The target is the head decoration protein, one of a family of phage proteins that sit on the outside of the viral capsid and help to stabilize it; the chain used here may be a single domain.

Target sequence: MSFIKAENGAVYAPGYFLVHPEDVTRETCTVKADHENVKTATNGGKYVPAGSVIPANDTTAVGILYEDVDVSSGDMPGSVVTRGAVYEDKISPAVDTAAKTALKGITFVATTPAITRPY

The site is a patch built mostly from loops. Its center is the target stretch Val11 to Tyr16, which is largely nonpolar. On one side lie the target's Ala41, Thr42, Asn43 and Tyr47, with the acidic pair Glu67 and Asp68 close by. On the other side is the C-terminal tail, where Arg117, Pro118 and Tyr119 offer a positive charge, a proline and an aromatic ring. The binder is a 93-residue helical minibinder.

Starting binder sequence: SEEAVFEAFARLAGSRRGQRYLLRALVRRARREGVSLRRVRRAFRAFVRHLRRVRRMGIEQSPERQFENFMVFLAWRRARRAAYNAVRDLARQ

Here is the predicted structure of the unmutated complex.
């Protein structure tokens, strides 16, 4: 597989997981270059995808990353959603129960996608 | 079909000329359907900026993923429907 390194549903538009993107609270955060969900892009660069739990998917969780952050040069500032409703099944990797307990401002909503599109 | 819409969108979004052509079609349709032109332009600009960033990172996206990302930038249903219909018309050419 020499051509495809980041296949990746991991690169989504900012806030793709939000139920009501107009009705959320976002805060500044530091995104660590060694984040557990870091991905390597085809050009060898590193990024942490939108939807990643920050700082980690555990009891330390403070928010869900709003937009992917390029960490090729080290730790970088980012934006996390700290309050709002999110589609649980759009977030990957899945948010652990420990992280959900820590993320007290976030309501996790199961997505019931209609078969039908268009919008 | 939806696949044709996704592929037409991806093809047009892949170049500056295509992006200009796409934006004109989006705006024309938004005007016809009473959707805010300012919001559509802003959303498209944000989408293009994001797409360029993704490309600089060397990340390959399916046509469907690119289209869905644009829909996220549009935010509300009427704008999304107008955009979908505009691209569908282009795909039929």
């Amino acid at each position: 597989m020499s051509f495809i390194k980041a296949e990746n549903g991991a690169v989504y538009a900012p806030g793709y997981f939000l139920v009501h993107p107009e009705d959320v609270t976002r805060e500044t955060c530091t995104v660590k270059a060694d984040h557990e969900n870091v991905k390597t892009a085809t050009n060898g660069g590193k990024y942490v995808p939108a939807g990643s739990v920050i700082p980690a998917n555990d009891t330390t969780a403070v928010g869900i990353l709003y937009e992917d952050v390029d960490v090729s040069s080290g730790d970088m500032p980012g934006s996390v959603v700290t309050r709002g409703a999110v589609y649980e099944d759009k977030i990957s990797p899945a948010v652990d129960t420990a992280a959900k307990t820590a993320l007290k401002g976030i309501t996790f909503v199961a997505t019931t996608p209609a078969i039908t599109r268009p919008y | 079909s939806e696949e044709a819409v996704f592929e037409a969108f991806a093809r047009l979004a892949g170049s500056r000329r295509g992006q200009r052509y796409l934006l004109r079609a989006l705006v024309r349709r938004a005007r016809r359907e009473g959707v805010s032109l300012r919001r559509v332009r802003r959303a498209f600009r944000a989408f293009v900026r994001h797409l360029r960033r993704v490309r600089r990172m060397g990340i390959e996206q399916s046509p469907e993923r690119q289209f869905e990302n644009f829909m996220v930038f549009l935010a509300w249903r009427r704008a999304r429907r107008a955009a979908y219909n505009a691209v569908r018309d282009l795909a039929r050419q």

In the starting model, binder helix 3 and the loop after it cover Val11, the Thr42 region and the acidic pair. Helix 4 runs over Tyr12 and Ala13, and helix 5 lies along the tail. All structures here, and every gain, loss or tie, are calculated rather than measured. Each mutant is compared with the template, meaning the best design so far.

The first mutant carries Arg81Gln, on helix 5 of the binder. It is predicted to bind more tightly than the template, so it becomes the new template. Arg81 hydrogen-bonds through its side chain to the backbone of target Tyr119 and packs against that residue; Gln81 keeps only the packing. The contacts alone therefore don't explain the gain. One possible reason is charge: binder Arg77 and Arg80 also lie against Tyr119, and a neutral side chain may ease the crowding of positive charges.

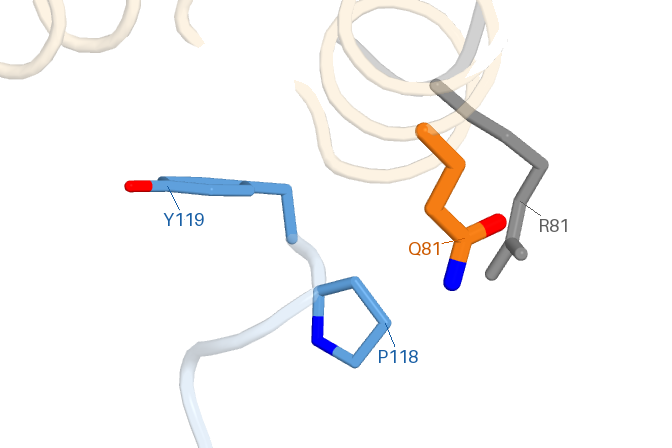
Close-up of Arg81Gln, with the old side chain in gray, the new one in orange and target residues Pro118 and Tyr119 in blue. Dashes in these pictures mark polar contacts in a single prediction; the text counts only contacts that most of the models share.

Another mutant combines Phe6Ile on helix 1, Glu60Asp in the loop before helix 4 and Glu68Phe on helix 4. It scores below the template, which stays in place. Glu68 forms a salt bridge with target Arg117 and both hydrogen-bonds to and packs on Tyr119; Phe68 turns to Tyr12 instead. The salt bridge from binder Glu64 to Arg117 disappears too. Phe6 and Glu60 make only slight contacts in the template, and their replacements make no lasting ones. Losing negative charge opposite Arg117 probably hurts, but the three changes are not separated.

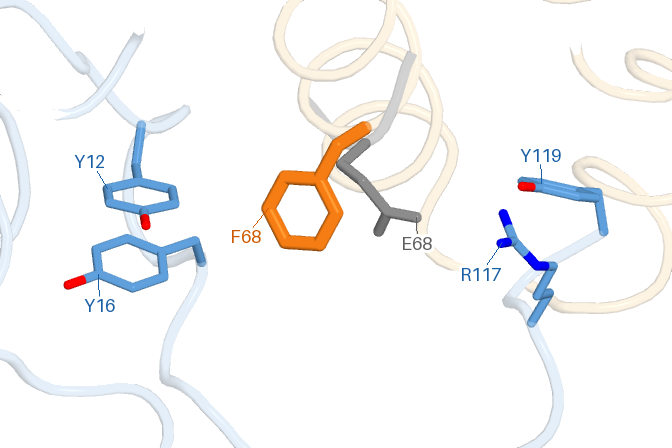
Close-up of Glu68Phe, with target residues Tyr12, Tyr16, Arg117 and Tyr119.

Arg65Gln, on helix 4, is predicted to be harmful, and the template is kept. Arg65 lies against the ring of target Tyr12, whereas Gln65 rests on target Ile4. Elsewhere, binder Glu2 picks up packing on Arg117 while binder Val54 loses its contact with Val11. The likely cost is the long arginine side chain's cover over Tyr12, which the shorter glutamine does not replace.

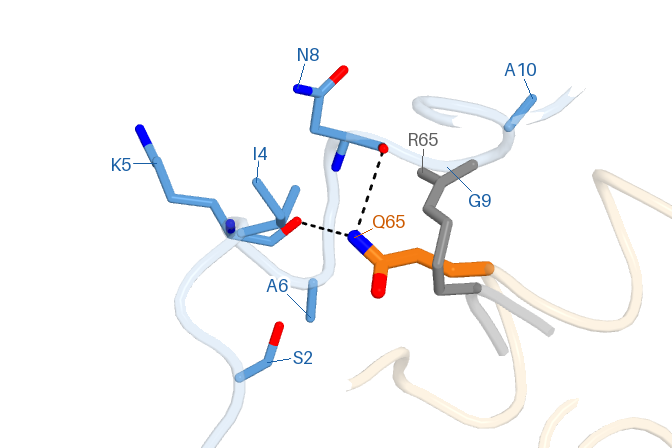
Close-up of Arg65Gln, with target residues Ser2, Ile4, Lys5, Ala6, Asn8, Gly9 and Ala10.

Val72Tyr, also on helix 4, gives a mutant predicted to bind more weakly than the template, which is not replaced. Val72 packs on target Ala13 and Tyr16, and Tyr72 packs on the same two residues. The listed contacts give no reason for the loss. Tyrosine is much bulkier and brings a hydroxyl group, but whether either matters here is open.

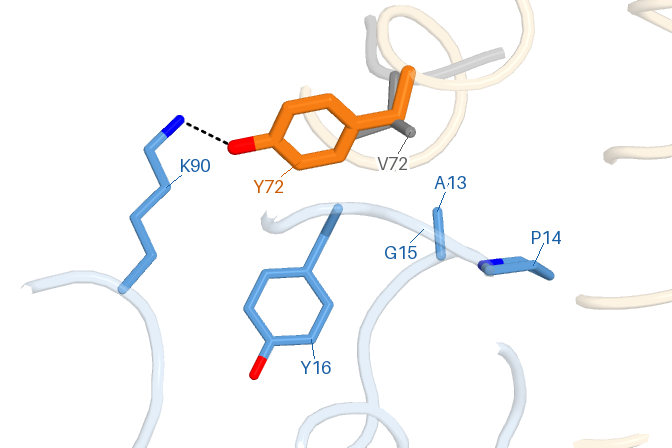
Close-up of Val72Tyr, with target residues Ala13, Pro14, Gly15, Tyr16 and Lys90.

Glu60Asp, Asn69Gln on helix 4 and Arg77Lys on helix 5 are made together, and the result is a large predicted loss; the template stands. Asn69 uses its side chain to hydrogen-bond to the backbone of target Val11 and Ala13, and it packs on Tyr12 and Ala13. Arg77 packs on Tyr119, and Glu60 just grazes Asn8 and Gly9. The mutant's placement is too uncertain for its new contacts to be read. All three changes keep the general chemistry but alter side-chain length or shape, which may be enough to upset a close fit, though no single one can be blamed.

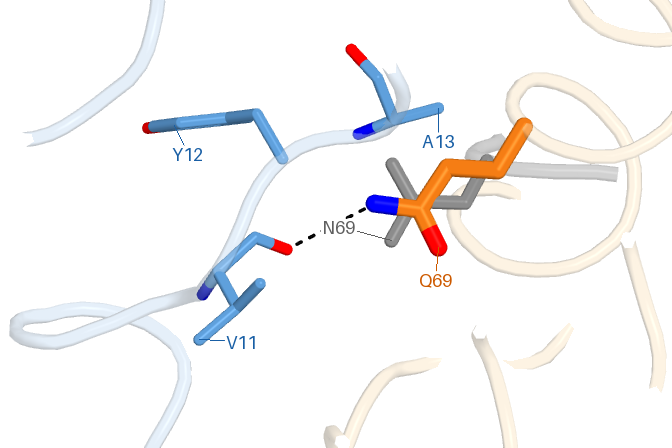
Close-up of Asn69Gln, with target residues Val11, Tyr12 and Ala13.

Phe67Asn, on helix 4, scores far below the template, which is retained. Phe67 packs against target Tyr119, one aromatic ring against another. With asparagine there, the model no longer settles on a trustworthy arrangement. A small polar side chain is a poor substitute for a ring in a nonpolar contact, and that is the probable reason.

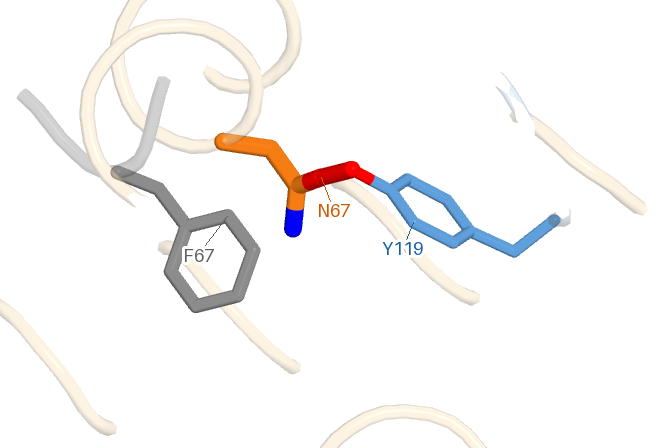
Close-up of Phe67Asn, with target residue Tyr119.

Three helix 4 changes, Arg65Gln, Glu68Asp and Asn69Gln, come together in a mutant predicted to bind much more weakly; the template remains. They touch the cover over Tyr12, the salt bridge to Arg117 with its neighboring contacts to Tyr119, and the hydrogen bonds to the backbone of Val11 and Ala13. No reliable position is predicted for the altered residues. Aspartate keeps the charge of glutamate but is shorter, so it may reach Arg117 less well. How the loss divides among the three is unknown.

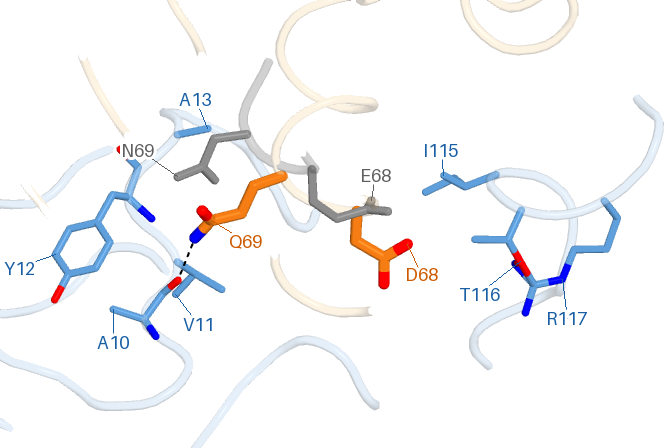
Close-up of Asn69Gln and Glu68Asp, with target residues Ala10, Val11, Tyr12, Ala13, Ile115, Thr116 and Arg117.

Glu7Lys on helix 1, Met57Gln at the end of helix 3 and Glu60Ser in the loop are also tried as a set. The set is predicted to be strongly harmful, and the template does not change. Met57 packs on target Tyr47, while its backbone hydrogen-bonds to Asn43. Glu7 has no lasting contact with the target, and Glu60 has only a light one. The mutant's pose is not predicted with confidence. Glutamine is more polar than methionine and may suit the face of Tyr47 less well, but the other two changes could contribute.

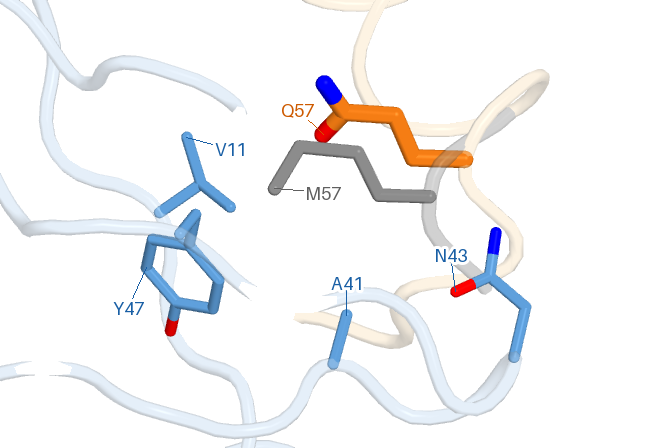
Close-up of Met57Gln, with target residues Val11, Ala41, Asn43 and Tyr47.

Arg80Ile, on helix 5, brings a large predicted loss, and the template is unchanged. Arg80 packs on target Tyr119. For the isoleucine mutant, the modelled interface is too doubtful to show what replaces that contact. Isoleucine is shorter and uncharged, so it probably covers the tyrosine less fully.

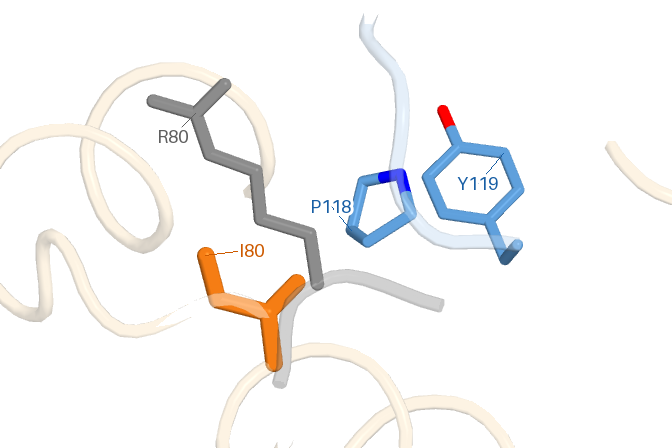
Close-up of Arg80Ile, with target residues Pro118 and Tyr119.

His50Phe, on helix 3, is predicted to be helpful, and this mutant takes over as the template. His50 packs only on target Pro14, while Phe50 spreads over Val11, Tyr12, Ala13 and Pro14. Nearby, binder Met57 gains packing on Ala41. The simplest reading is that a nonpolar ring suits this largely nonpolar stretch better than the more polar imidazole of histidine.

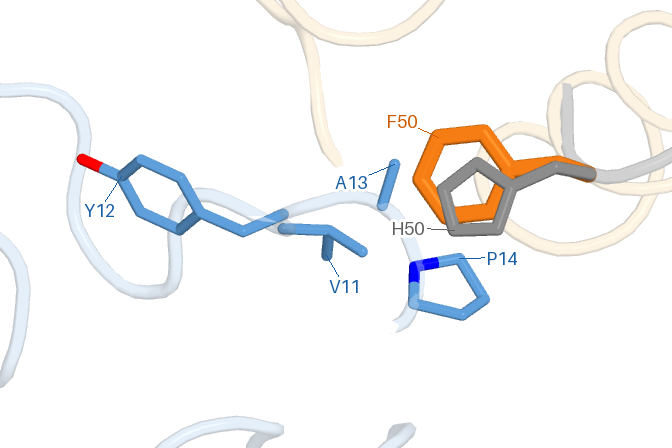
Close-up of His50Phe, with target residues Val11, Tyr12, Ala13 and Pro14.

Arg65Gln is tested again, now beside Phe50. It again scores below the template, which is kept. Arg65 packs on target Tyr12; Gln65 has only faint contact with Ile4 and Ala10. As before, the lost cover over Tyr12 is the likely cause.

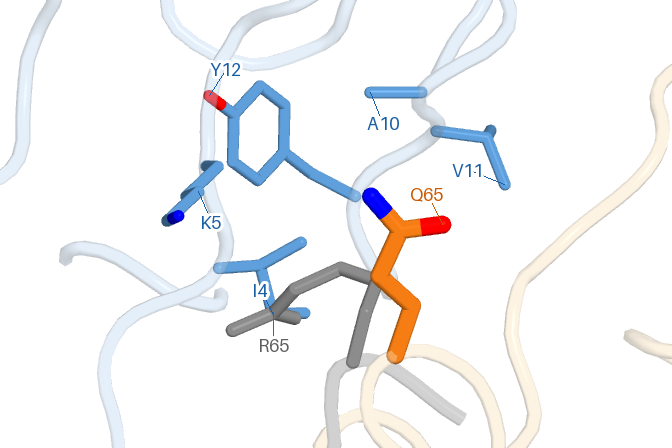
Close-up of Arg65Gln, with target residues Ile4, Lys5, Ala10, Val11 and Tyr12.

Phe50Arg puts a charged side chain at the helix 3 position, and it is predicted to bind far more weakly than the template, which holds its place. On paper Arg50 gains a good deal: a hydrogen bond to the backbone of target Tyr12 and salt bridges with Glu67 and Asp68. It still packs on Ala13 and Pro14 but gives up its packing on Val11 and Tyr12. The new polar contacts apparently do not repay the lost nonpolar cover, perhaps because binder Arg53 already serves the acidic pair.

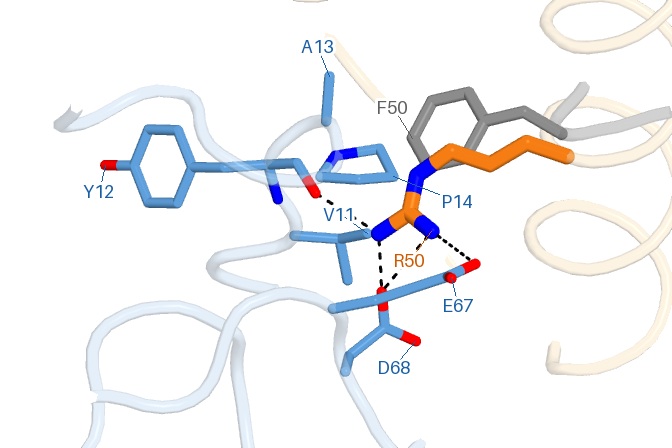
Close-up of Phe50Arg, with target residues Val11, Tyr12, Ala13, Pro14, Glu67 and Asp68.

Asn69Leu, on helix 4, is predicted to be very harmful, and the template stays. Asn69 hydrogen-bonds to the backbone of target Val11 and Ala13 as well as packing on Tyr12 and Ala13. The leucine mutant has no dependable predicted pose. Leucine is close to asparagine in size but cannot form side-chain hydrogen bonds, so their loss is the likely reason.

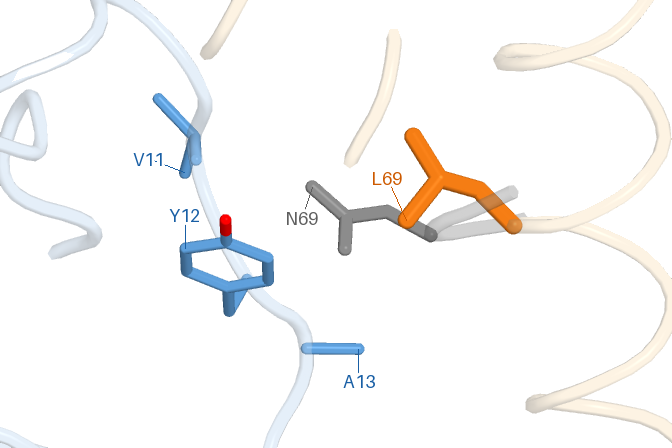
Close-up of Asn69Leu, with target residues Val11, Tyr12 and Ala13.

Met57Trp on helix 3 is combined with Val72Tyr and Phe73Leu on helix 4. The mutant scores far above the template and replaces it. Met57 packs on target Ala41 and Tyr47; Trp57 keeps both, adds packing on Asp68 and Asp70, and hydrogen-bonds to Asp70. The backbone hydrogen bonds to Thr42 and Asn43 persist. Tyr72 packs on Tyr16 but no longer on Ala13, and Leu73 keeps the packing of Phe73 on Ala13 and Pro14. Tryptophan's large ring, with its polar NH, plausibly suits a spot that is part aromatic and part acidic, but this mutant alone cannot divide the credit.

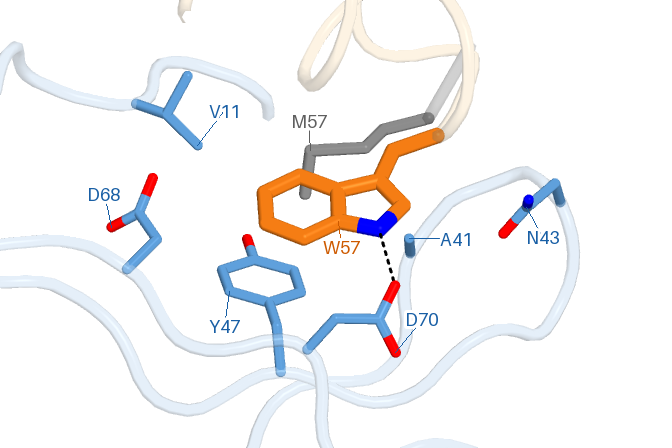
Close-up of Met57Trp, with target residues Val11, Ala41, Asn43, Tyr47, Asp68 and Asp70.

Arg65Gln returns on this new background, where it is predicted to be roughly neutral, and the template is not replaced. Arg65 now forms a salt bridge with target Glu7 and both packs on and hydrogen-bonds to Tyr12. Gln65 does little more than graze Ala10. So much lost contact would suggest a penalty, and the contacts do not explain why none is predicted.

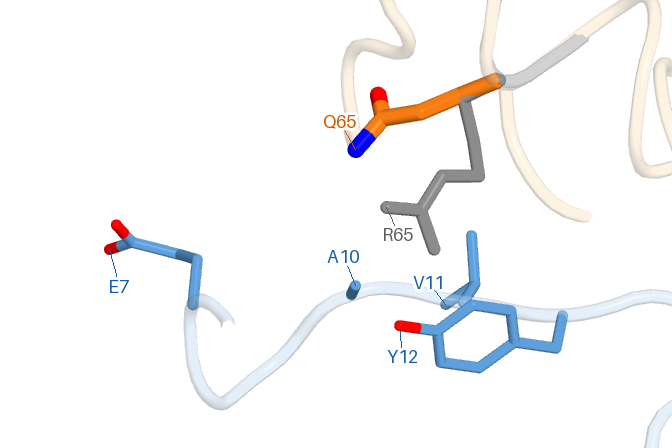
Close-up of Arg65Gln, with target residues Glu7, Ala10, Val11 and Tyr12.

Trp57Met restores methionine on helix 3 while leaving Tyr72 and Leu73 in place. A large predicted loss follows, and the template is retained. Met57 still packs on target Ala41 and Tyr47, but the contacts with Asp68 and Asp70 go, as does the backbone hydrogen bond to Asn43. Binder Arg53 also loses its salt bridge with Asp68, and Val54 its packing on Val11. This isolates the tryptophan: its broader reach appears to matter greatly on this background.

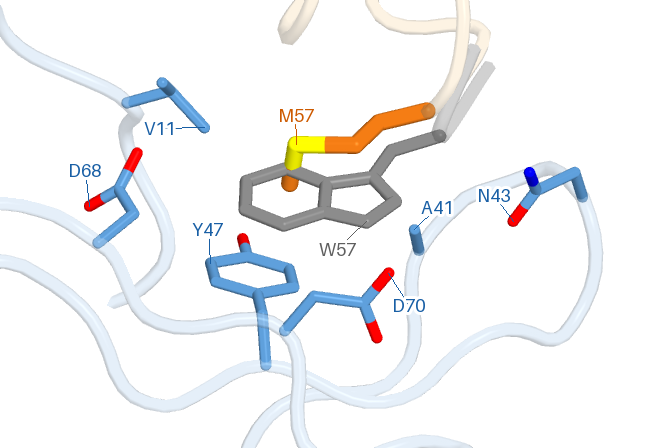
Close-up of Trp57Met, with target residues Val11, Ala41, Asn43, Tyr47, Asp68 and Asp70.

The overall best is therefore the mutant that brought in Trp57, Tyr72 and Leu73, on top of Arg81Gln and His50Phe. It is predicted to bind far more tightly than the starting design, and its modelled interface is confident.

Final binder sequence: SEEAVFEAFARLAGSRRGQRYLLRALVRRARREGVSLRRVRRAFRAFVRFLRRVRRWGIEQSPERQFENFMYLLAWRRARQAAYNAVRDLARQ

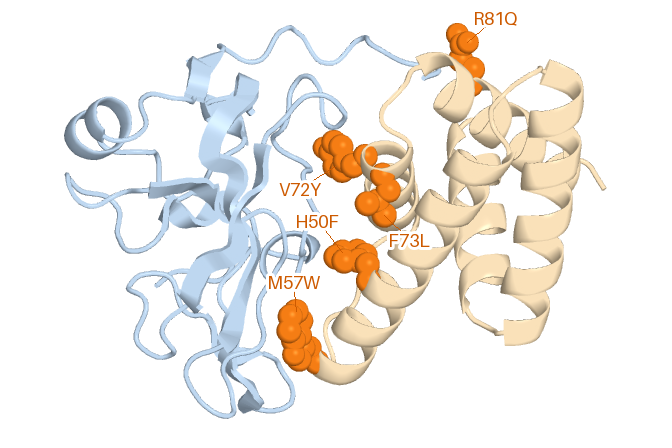
The whole final complex, with the target in pale blue, the binder in pale orange and the side chains that differ from the start as orange spheres.

For this target, the predictions favor a binder that matches each part of the patch with its own chemistry. Over target Val11 to Pro14, position 50 favors a flat nonpolar ring: phenylalanine beats histidine, and arginine does badly despite its new salt bridges. Beside Ala41, Tyr47 and Asp70, position 57 favors tryptophan, the best-supported single choice, since going back to methionine costs so much. Position 69 favors asparagine, whose side chain reaches the backbone of Val11 and Ala13. Leucine fails there on its own, and glutamine appears only in failed combinations.

At the tail, Tyr119 favors phenylalanine at position 67 and arginine at position 80, while glutamine is preferred to arginine at position 81. Negative charge facing Arg117 looks worth keeping, and in the final model Glu2 and Glu64 supply it; the evidence from position 68 is only suggestive, because its changes were always made with others. Arginine at position 65 is the safer choice over Tyr12, though its advantage vanishes on the final background. Tyrosine at position 72 is harmful alone yet present in the best design, so its value, like that of Leu73, remains unsettled. What the predictions advise against is putting charge in place of the ring over the Val11 stretch, trimming the side chains that cover Tyr119, or giving up the hydrogen bonds of Asn69.